# Antibody Fv design against Arenimonas GspB

The target is the type II secretion system protein GspB C-terminal domain-containing protein from Arenimonas.

Target sequence: MVVAPAGASGADATAAPAGREAGEPPLPRLADLGAGERAALPPLKLTMHVFADDAPARFVILDGRRLGEGAMVAEGIVLREIRRDGIVLEASGRVLLVPRP

Starting Fv, numbered sequentially along each chain: VH: EVQLQESGPSLVKPSQTLSLTCSVTGDSIASNEWSWIRKFPGNKLEYMGYINQEGQTYYHPSLKSRISITRDTSKNQHYLQLSSVTTEDTATYYCANNLLNYWGEGTLVTVSA VL: DIVLTQSPATLSVTPGDSVSLSCRASQSVGYSLHWYQQKSHESPRLLIKYVSERASGIPSRFSGSGSGTDFTLSINSVETEDFGMYFCQQFRIRSYTFGGGTKLEIK

Here is the predicted structure of the unmutated complex.
């Protein structure tokens, strides 16, 4: 018996077939933060984005710094992934998407 | 391809210092955070700490008085030292990147008289 | 520390069975939860990222779900290469922790 996916919460959702996911709640975006939360973070300005299949070849320019996957962006902020369509940051206990510029 | 390999002694006597090296190939350690994790007999995993690209460290509080993580970016290596070991420190020790998606093969260290 | 409690400790199954593994966090971890597989004599392998995204190269029989404090790893139609240990791991706070693991073994 297939249970329909939960909406934005994702709790108790049955995974859809193949790939990453029908029914999977999307990771929140940096732009979706409330104003207070956003103001507590550095600018996090993504100005260059290089994806490659070879992970060490991936890098971004974020707030003026060249960074690879796993790098510390600022105190309490880590660049977790560089994807084709953006990056994943860990910031102040949140996992956030930042799309490509 | 990023690869990590632990090296060091497999047997350490109680009260001595355990010293391990993680050698990284396929990426520069200067641009990333690097972690140490251990797995005890009985399959319990413990995150021990990291060193970031600025050379700053975090250590799990239970280890804080005994642990040191350092690096040598010219050799592309980072290091674990754990002082005053007891038999309870017997474990397989892994190095890994910050995301914990590249792990070394692990090295079993036995602490025994 | 955020405590992750995995259940059951051991799951004995026949290949072809479908199973679910539970991970419960002592406080909310949001999307900051990964699942790892560790087979005998191997290093841990990242299986599921951010609760529900399969890592690269992971077969579609693996899926993750949950939110907040309650998380599930599902394996549809267990294959013989799937036997081993499964761990959840939180990175909501920088003192990362792992669950105690579930051993998936042949019945």
């Amino acid at each position: 018996m297939v249970v329909a996916p939960a909406g934005a919460s994702g709790a108790d959702a049955t995974a859809a077939p193949a790939g990453r996911e029908a029914g999977e709640p999307p990771l929140p975006r940096l732009a979706d933060l409330g104003a207070g939360e956003r103001a507590a973070l550095p600018p996090l300005k993504l100005t260059m984005h290089v994806f490659a299949d070879d992970a060490p070849a991936r890098f971004v320019i974020l707030d003026g710094r060249r960074l690879g996957e796993g790098a510390m962006v600022a105190e309490g902020i880590v660049l977790r992934e560089i994807r084709r369509d953006g990056i994943v940051l860990e910031a102040s206990g949140r996992v956030l998407l930042v799309p490509r510029p | 391809e990023v690869q990590l390999q632990e090296s060091g002694p497999s047997l350490v006597k109680p009260s001595q210092t355990l010293s391990l090296t993680c050698s990284v190939t396929g990426d520069s350690i200067a641009s990333n955070e690097w972690s140490w994790i251990r797995k005890f007999p009985g399959n319990k995993l413990e995150y021990m700490g990291y060193i970031n690209q600025e050379g700053q460290t975090y250590y799990h509080p239970s280890l804080k008085s005994r642990i040191s993580i350092t690096r040598d970016t010219s050799k592309n290596q980072h290091y674990l030292q754990l002082s005053s070991v007891t038999t309870e420190d017997t474990a397989t020790y892994y190095c890994a990147n910050n995301l914990l998606n590249y792990w070394g093969e692990g090295t079993l260290v036995t602490v025994s008289a | 520390d955020i405590v992750l409690t995995q259940s059951p400790a051991t799951l004995s199954v026949t290949p072809g069975d479908s199973v679910s593994l539970s991970c419960r966090a002592s406080q909310s971890v949001g999307y900051s939860l990964h699942w790892y597989q560790q087979k005998s004599h191997e290093s841990p392998r990242l299986l599921i990222k951010y609760v529900s995204e399969r890592a690269s190269g992971i077969p579609s029989r693996f899926s993750g779900s949950g939110s907040g404090t309650d998380f599930t790893l599902s394996i549809n139609s267990v294959e013989t290469e799937d036997f081993g240990m499964y761990f959840c791991q939180q990175f909501r706070i920088r003192s990362y922790t792992f669950g105690g693991g579930t051993k998936l073994e042949i019945k």

All structures and binding effects here are predicted by computation, not measured in a laboratory.

## CDR-L2 and the heavy-chain loops

Step 1 swaps H:leucine 99 to aspartate and L:glutamate 53 to proline (H: and L: mark the binder's heavy and light chains; unprefixed residues are the target's). H:Leu99, in CDR-H3, rests against Arg80. L:Glu53, in CDR-L2, touches Arg20 and forms a salt bridge with Arg83, close to the like charge of Glu81. Incorporating both swaps is predicted to reduce affinity sharply. No reliable pose emerges. Proline removes the salt bridge and may strain the loop, though either swap could be responsible.

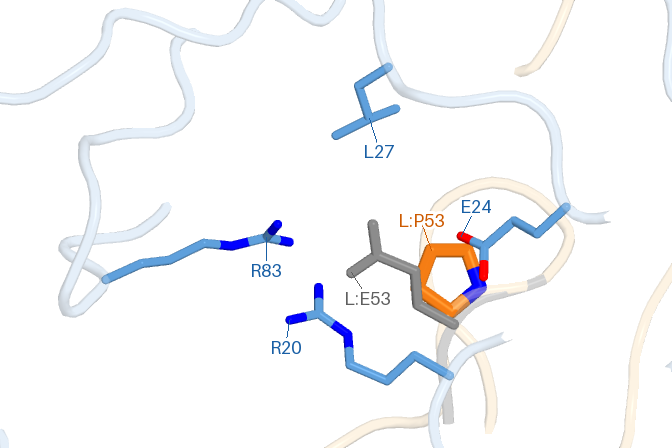
L:glutamate 53 to proline, overlaid on the parent pose near Arg20 and Arg83, with the old side chain gray, the new one orange and target residues blue. In every panel, a dashed line is a polar contact in that particular model; the text goes by what most predictions agree on, which may be fewer bonds.

Step 2 changes H:asparagine 98 to aspartate, L:tyrosine 50 to histidine and L:glutamate 53 to arginine. H:Asn98 hydrogen-bonds to the Gly70 backbone, and L:Glu53 pairs with Arg83. L:Tyr50, also in CDR-L2, lies against Leu27, Glu81, Val88 and Val95 and hydrogen-bonds to Glu81. The computed call on binding is strongly unfavorable. The model cannot place this variant with confidence. Histidine probably covers the hydrophobic patch less well, and arginine may repel Arg83.

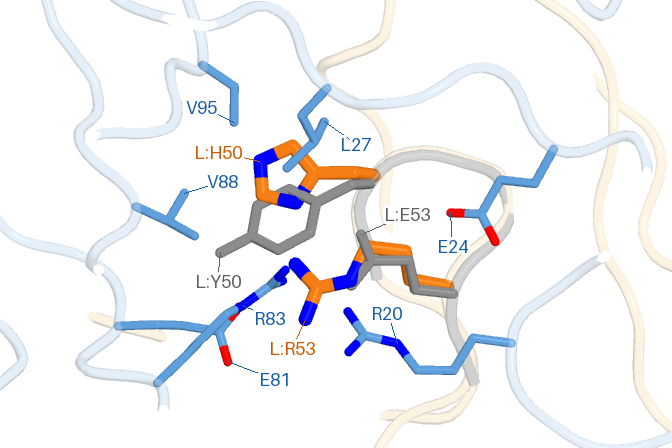
L:tyrosine 50 to histidine and L:glutamate 53 to arginine, overlaid on the parent pose near Leu27, Glu81 and Arg83.

Step 3 swaps H:glutamate 33 to glutamine and L:glutamate 53 to tyrosine. H:Glu33, in CDR-H1, bonds backbone to backbone with Gly70, while L:Glu53 holds the Arg83 salt bridge. For this binder, predicted association is heavily disfavored relative to the parent sequence. Its position is uncertain. Glutamine could keep a backbone bond, so suspicion falls on the lost charge at L:53.

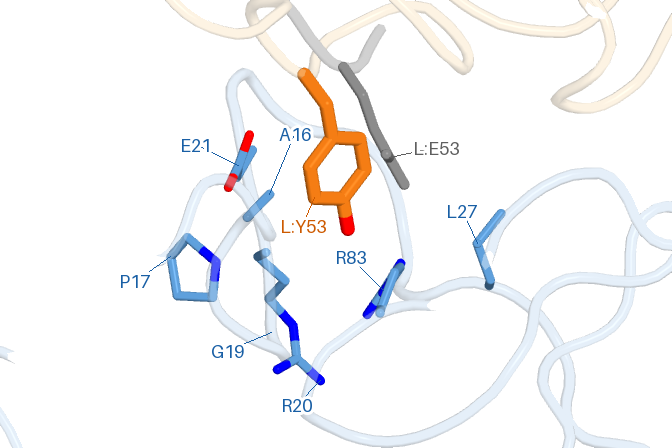
L:glutamate 53 to tyrosine, with Arg20, Leu27 and Arg83.

## CDR-H1 and the light-chain rim

Step 4 changes H:alanine 30 to serine and H:asparagine 32 to arginine, both in CDR-H1. H:Ala30 has no lasting contact, whereas H:Asn32 touches Gly70 and hydrogen-bonds to the Glu69 backbone. Next to the parent sequence, the variant is predicted to bind better, and both swaps carry forward. H:Arg32 keeps the same contacts, H:Ser30 stays clear, and H:Leu99 now reaches Glu69. A positive charge near that glutamate may help, but no salt bridge appears, and the contacts explain little.

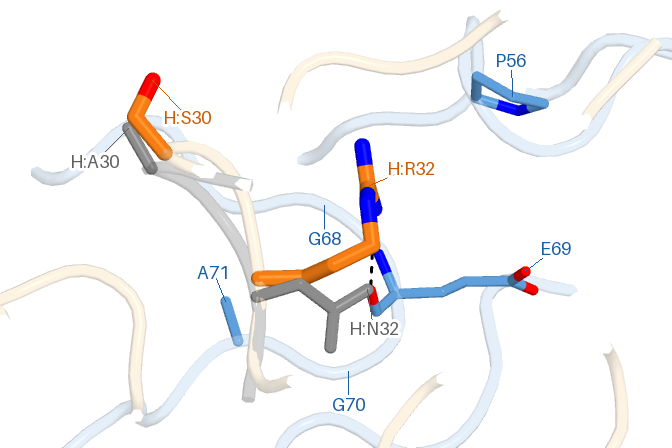
H:asparagine 32 to arginine and H:alanine 30 to serine, with Pro56, Glu69 and Gly70.

Step 5 swaps L:arginine 54 to serine in CDR-L2 and L:arginine 92 to lysine in CDR-L3. L:Arg54 has no stable partner, while L:Arg92 touches Gly93 and bonds to its backbone. The binder is a stronger predicted hit and becomes the parent sequence. L:Lys92 keeps the hydrogen bond. L:Ser54 meets Ala18 and bonds backbone to backbone with Gly19, suggesting that a small, neutral side chain lets this target loop approach. Neither swap is tested alone.

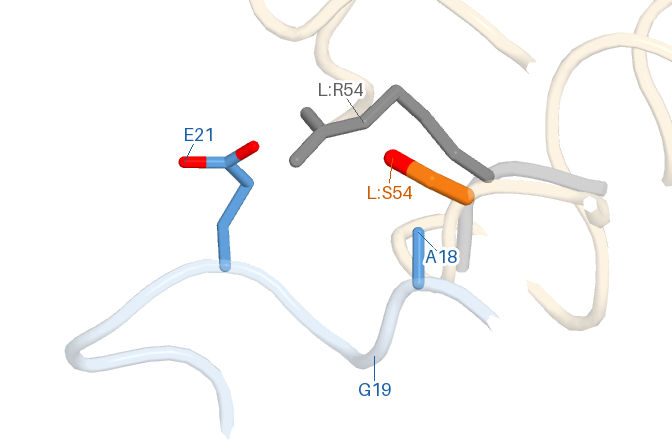
L:arginine 54 to serine, with Ala18, Gly19 and Glu21.

## CDR-H3 and the Gly70 loop

Step 6 changes H:leucine 99 to histidine and H:tyrosine 102 to phenylalanine, both in CDR-H3. H:Leu99 contacts Glu69, Gly70 and Arg80, and H:Tyr102 grazes Ala55. The modelled outcome is a greatly destabilized complex. No dependable pose results. Because H:102 is peripheral, a poorly fitting ring at H:99 seems the likelier cause.

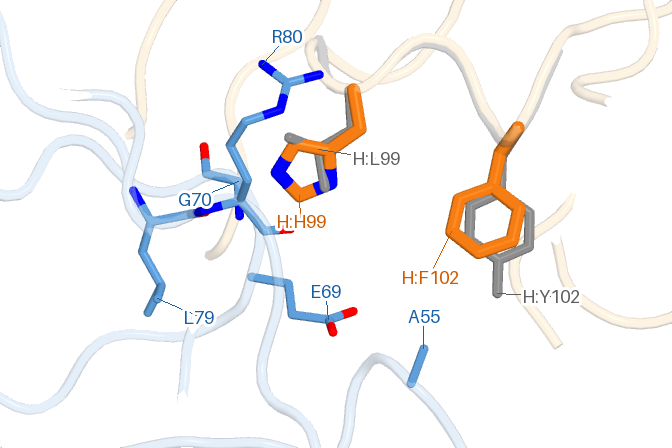
H:leucine 99 to histidine and H:tyrosine 102 to phenylalanine, overlaid on the parent pose near Ala55, Glu69 and Arg80.

Step 7 swaps H:glutamate 33 to aspartate, H:tyrosine 102 to arginine and L:serine 54 to aspartate. H:Glu33 and L:Ser54 make backbone bonds with Gly70 and Gly19 respectively, and H:Tyr102 skims Ala55. Incorporating these swaps is expected to cut affinity severely. The binder shifts: H:Asp33 only brushes Gly70, and the other new residues find no steady partner. L:Lys49 settles against Glu81, but H:Arg32 releases Glu69 and Gly70, and H:Gln53 loses its bond to the Met72 backbone. Losing these backbone anchors probably explains the drop.

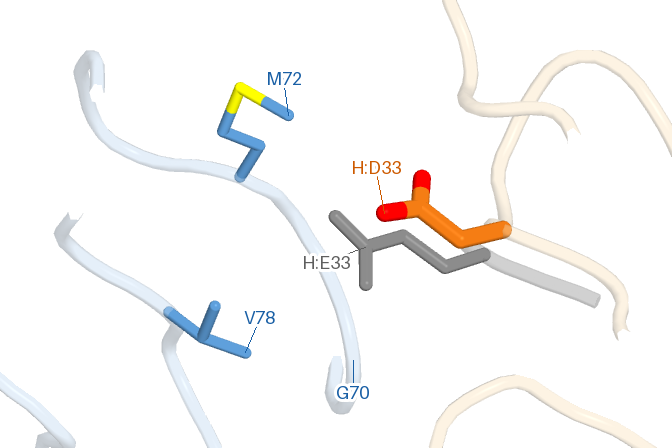
H:glutamate 33 to aspartate, with Gly70, Met72 and Val78.

## The light chain around Val95

Step 8 changes L:lysine 49 to asparagine, L:tyrosine 50 to glutamate and L:lysine 92 to glycine. Framework residue L:Lys49 pairs with Glu81 near the like-charged Arg83, L:Tyr50 covers the hydrophobic patch and bonds to Glu81, and L:Lys92 bonds to Gly93. The predicted verdict on binding is very unfavorable. The complex has no well-defined arrangement. Glu81 would lose both partners and face another acid, a plausible cause.

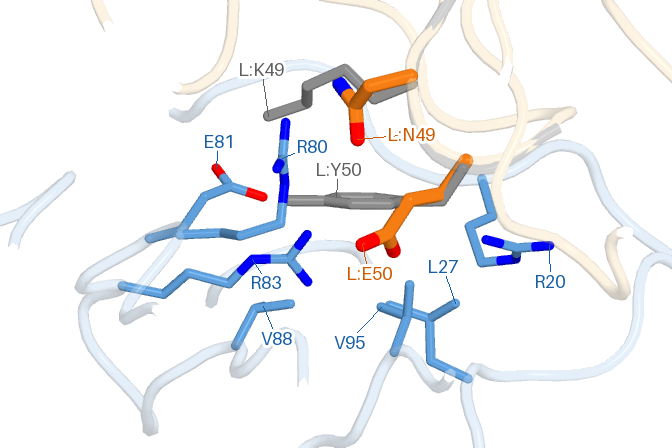
L:tyrosine 50 to glutamate and L:lysine 49 to asparagine, overlaid on the parent pose near Glu81, Val88 and Val95.

Step 9 swaps L:serine 54 to isoleucine and L:phenylalanine 91 to tryptophan. L:Ser54 meets Ala18 and Gly19, while L:Phe91, in CDR-L3, sits against Arg80, Glu90 and Val95. Computed association is strongly disfavored relative to the parent sequence. In a displaced pose, L:Trp91 contacts Val78 and Glu90, and L:Ile54 just reaches Glu21. New hydrogen bonds form to Pro56, Met72 and Glu90, but H:Arg32 and H:Glu33 leave Gly70. The larger ring may not fit phenylalanine's site.

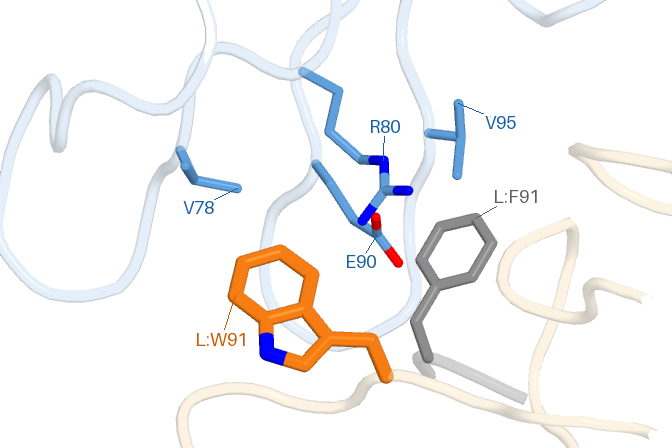
L:phenylalanine 91 to tryptophan, with Val78, Arg80, Glu90 and Val95.

Step 10 changes L:phenylalanine 91 to tyrosine and L:arginine 94 to tyrosine. L:Phe91 touches Arg80, Glu90 and Val95, and nearby L:Arg94 lightly contacts Val78 and Glu90. Next to the parent sequence, this variant is predicted to bind much worse. L:Tyr91 lies on Val78 and Glu90, L:Tyr94 meets Met72 and Glu75, and CDR-H1 again slips from Gly70 toward Pro56. The resemblance to step 9 suggests that L:91 has little room even for a hydroxyl, though both steps include another swap.

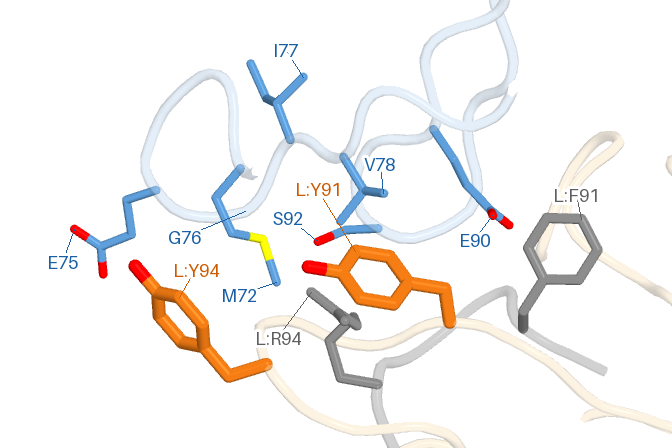
L:phenylalanine 91 to tyrosine and L:arginine 94 to tyrosine, with Met72, Glu75, Val78 and Glu90.

## Around Glu81 and Arg83

Step 11 swaps H:leucine 99 to phenylalanine, L:serine 32 to asparagine and L:glutamate 53 to glutamine. H:Leu99 spans Glu69, Gly70 and Arg80, L:Ser32 in CDR-L1 grazes Gly93 and Val95, and L:Glu53 pairs with Arg83. The binder is a weaker predicted hit than the parent sequence. The pose moves, with H:Phe99 against Arg80 and Glu81 and L:Asn32 still marginal. L:Gln53 touches Glu24 and hydrogen-bonds to Arg83. That partial substitute for the salt bridge may be why the loss is milder than in earlier steps involving L:53.

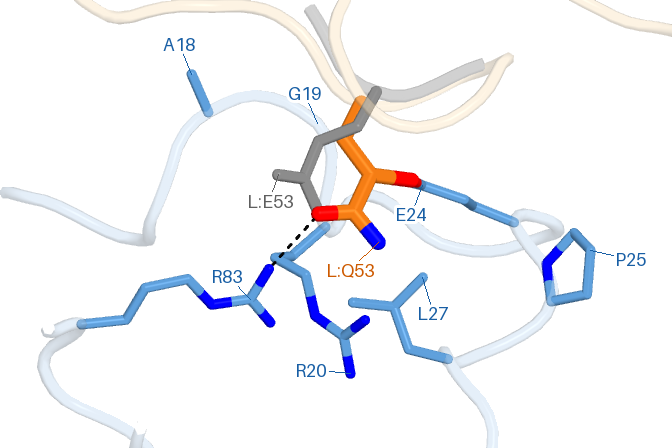
L:glutamate 53 to glutamine, with Arg20, Glu24 and Arg83.

Step 12 changes L:tyrosine 50 to lysine, L:serine 54 to valine and L:lysine 92 to histidine. The old residues engage Glu81 and the hydrophobic patch, Ala18 and Gly19, and Gly93, respectively. The computed outcome is a severely destabilized complex. No trustworthy placement is found. Lysine could pair with Glu81, but probably cannot replace a ring against Leu27, Val88 and Val95.

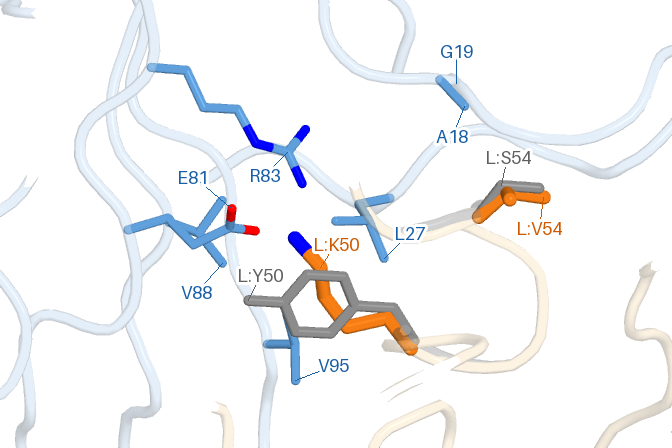
L:tyrosine 50 to lysine and L:serine 54 to valine, overlaid on the parent pose near Gly19, Leu27 and Glu81.

Step 13 swaps H:glycine 26 to arginine and L:tyrosine 50 to arginine. H:Gly26, in CDR-H1, skims Pro56, while L:Tyr50 spans Leu27, Glu81, Val88 and Val95. Incorporating the pair is predicted to lower affinity greatly. The pose is unresolved. Removing glycine may distort its loop, but the pattern at L:50 suggests that the tyrosine matters more than charge complementarity with Glu81.

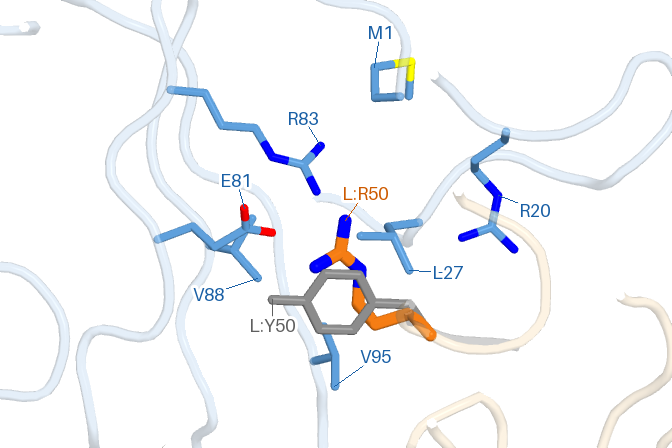
L:tyrosine 50 to arginine, overlaid on the parent pose near Leu27, Glu81, Val88 and Val95.

## Around Met72 and Arg80

Step 14 changes H:glutamine 53 to methionine, H:leucine 99 to glutamine and L:tyrosine 31 to methionine. H:Gln53, in CDR-H2, touches Ala71 and Met72 and bonds to the Met72 backbone. H:Leu99 contacts Glu69, Gly70 and Arg80. L:Tyr31, in CDR-L1, lies on Leu27, Pro28 and Val95 and bonds to the Pro26 backbone. The modelled call is decidedly unfavorable. No clear binding mode remains, perhaps because neither methionine side chain can supply the lost hydrogen bonds.

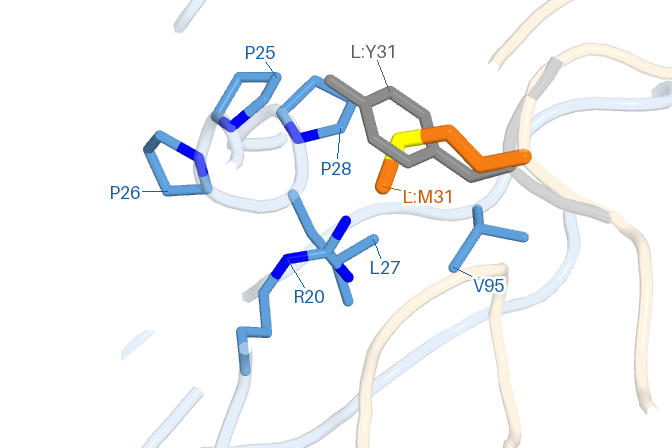
L:tyrosine 31 to methionine, overlaid on the parent pose near Pro26, Leu27, Pro28 and Val95.

Step 15 swaps H:glutamate 33 to isoleucine, H:asparagine 98 to phenylalanine and H:leucine 99 to asparagine. H:Glu33 offers only its backbone bond to Gly70, H:Asn98 now lacks a stable contact, and H:Leu99 touches Glu69, Gly70 and Arg80. For this binder, predicted association is favored over the parent sequence, and all three swaps are kept. H:Ile33 retains the backbone bond and nestles against Gly70, Met72 and Val78. H:Phe98 covers Val78 and Arg80, H:Asn99 hydrogen-bonds to Arg80's backbone and side chain, and H:Tyr50 gains contact with Met72. The gain likely combines nonpolar burial with well-placed polar bonds, though the shares cannot be separated.

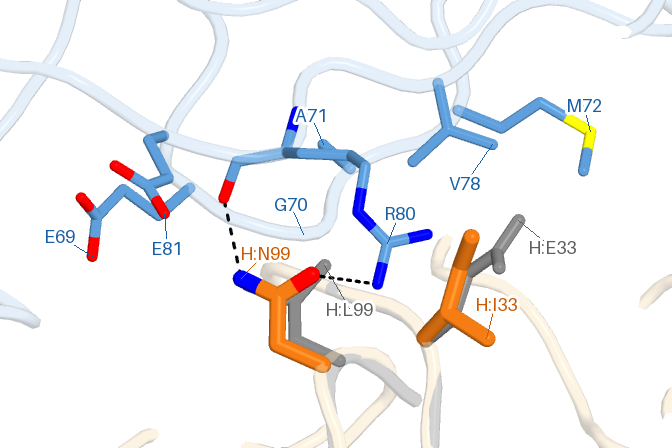
H:glutamate 33 to isoleucine and H:leucine 99 to asparagine, with Gly70, Met72, Val78 and Arg80.

## The whole interface

The best design combines steps 4, 5 and 15 and is predicted to bind far better than the starting Fv, in a confidently modelled pose.

Final sequence: VH: EVQLQESGPSLVKPSQTLSLTCSVTGDSISSRIWSWIRKFPGNKLEYMGYINQEGQTYYHPSLKSRISITRDTSKNQHYLQLSSVTTEDTATYYCANFNLNYWGEGTLVTVSA VL: DIVLTQSPATLSVTPGDSVSLSCRASQSVGYSLHWYQQKSHESPRLLIKYVSESASGIPSRFSGSGSGTDFTLSINSVETEDFGMYFCQQFKIRSYTFGGGTKLEIK

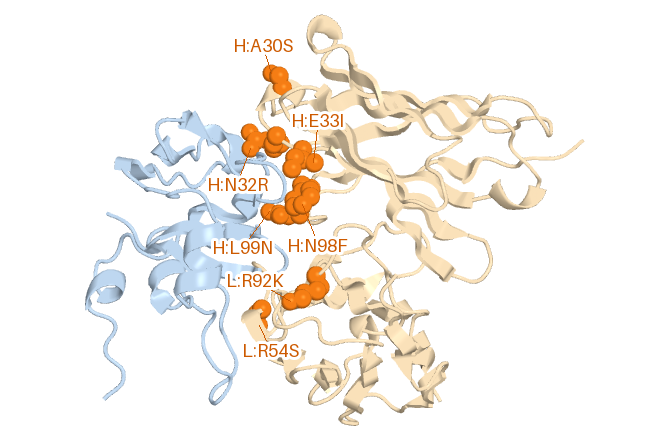
The final complex, with the target pale blue, the binder pale orange and side chains that differ from the start as orange spheres.

On the heavy chain, the predictions favor hydrophobic side chains at H:33 and H:98 over Met72 and Val78, together with asparagine at H:99 to bond with Arg80. H:Arg32, H:Ile33 and H:Gln53 hold the backbone from Glu69 to Met72, and H:Glu54 pairs with Arg65.

On the light chain, they favor keeping L:Tyr31, L:Tyr50 and L:Phe91 around Val95, with L:Lys49 facing Glu81 and L:Glu53 facing Arg20 and Arg83. At the rim, small, neutral L:Ser54 suits Gly19, L:Lys92 bonds to Gly93, and L:Arg94 pairs with Glu75.

The predictions argue against replacing L:Tyr50, removing the acid at L:53, enlarging L:Phe91, putting branched or acidic side chains at L:54, or pulling CDR-H1 off Gly70. Since every step combines swaps, each preference for a single position remains an inference.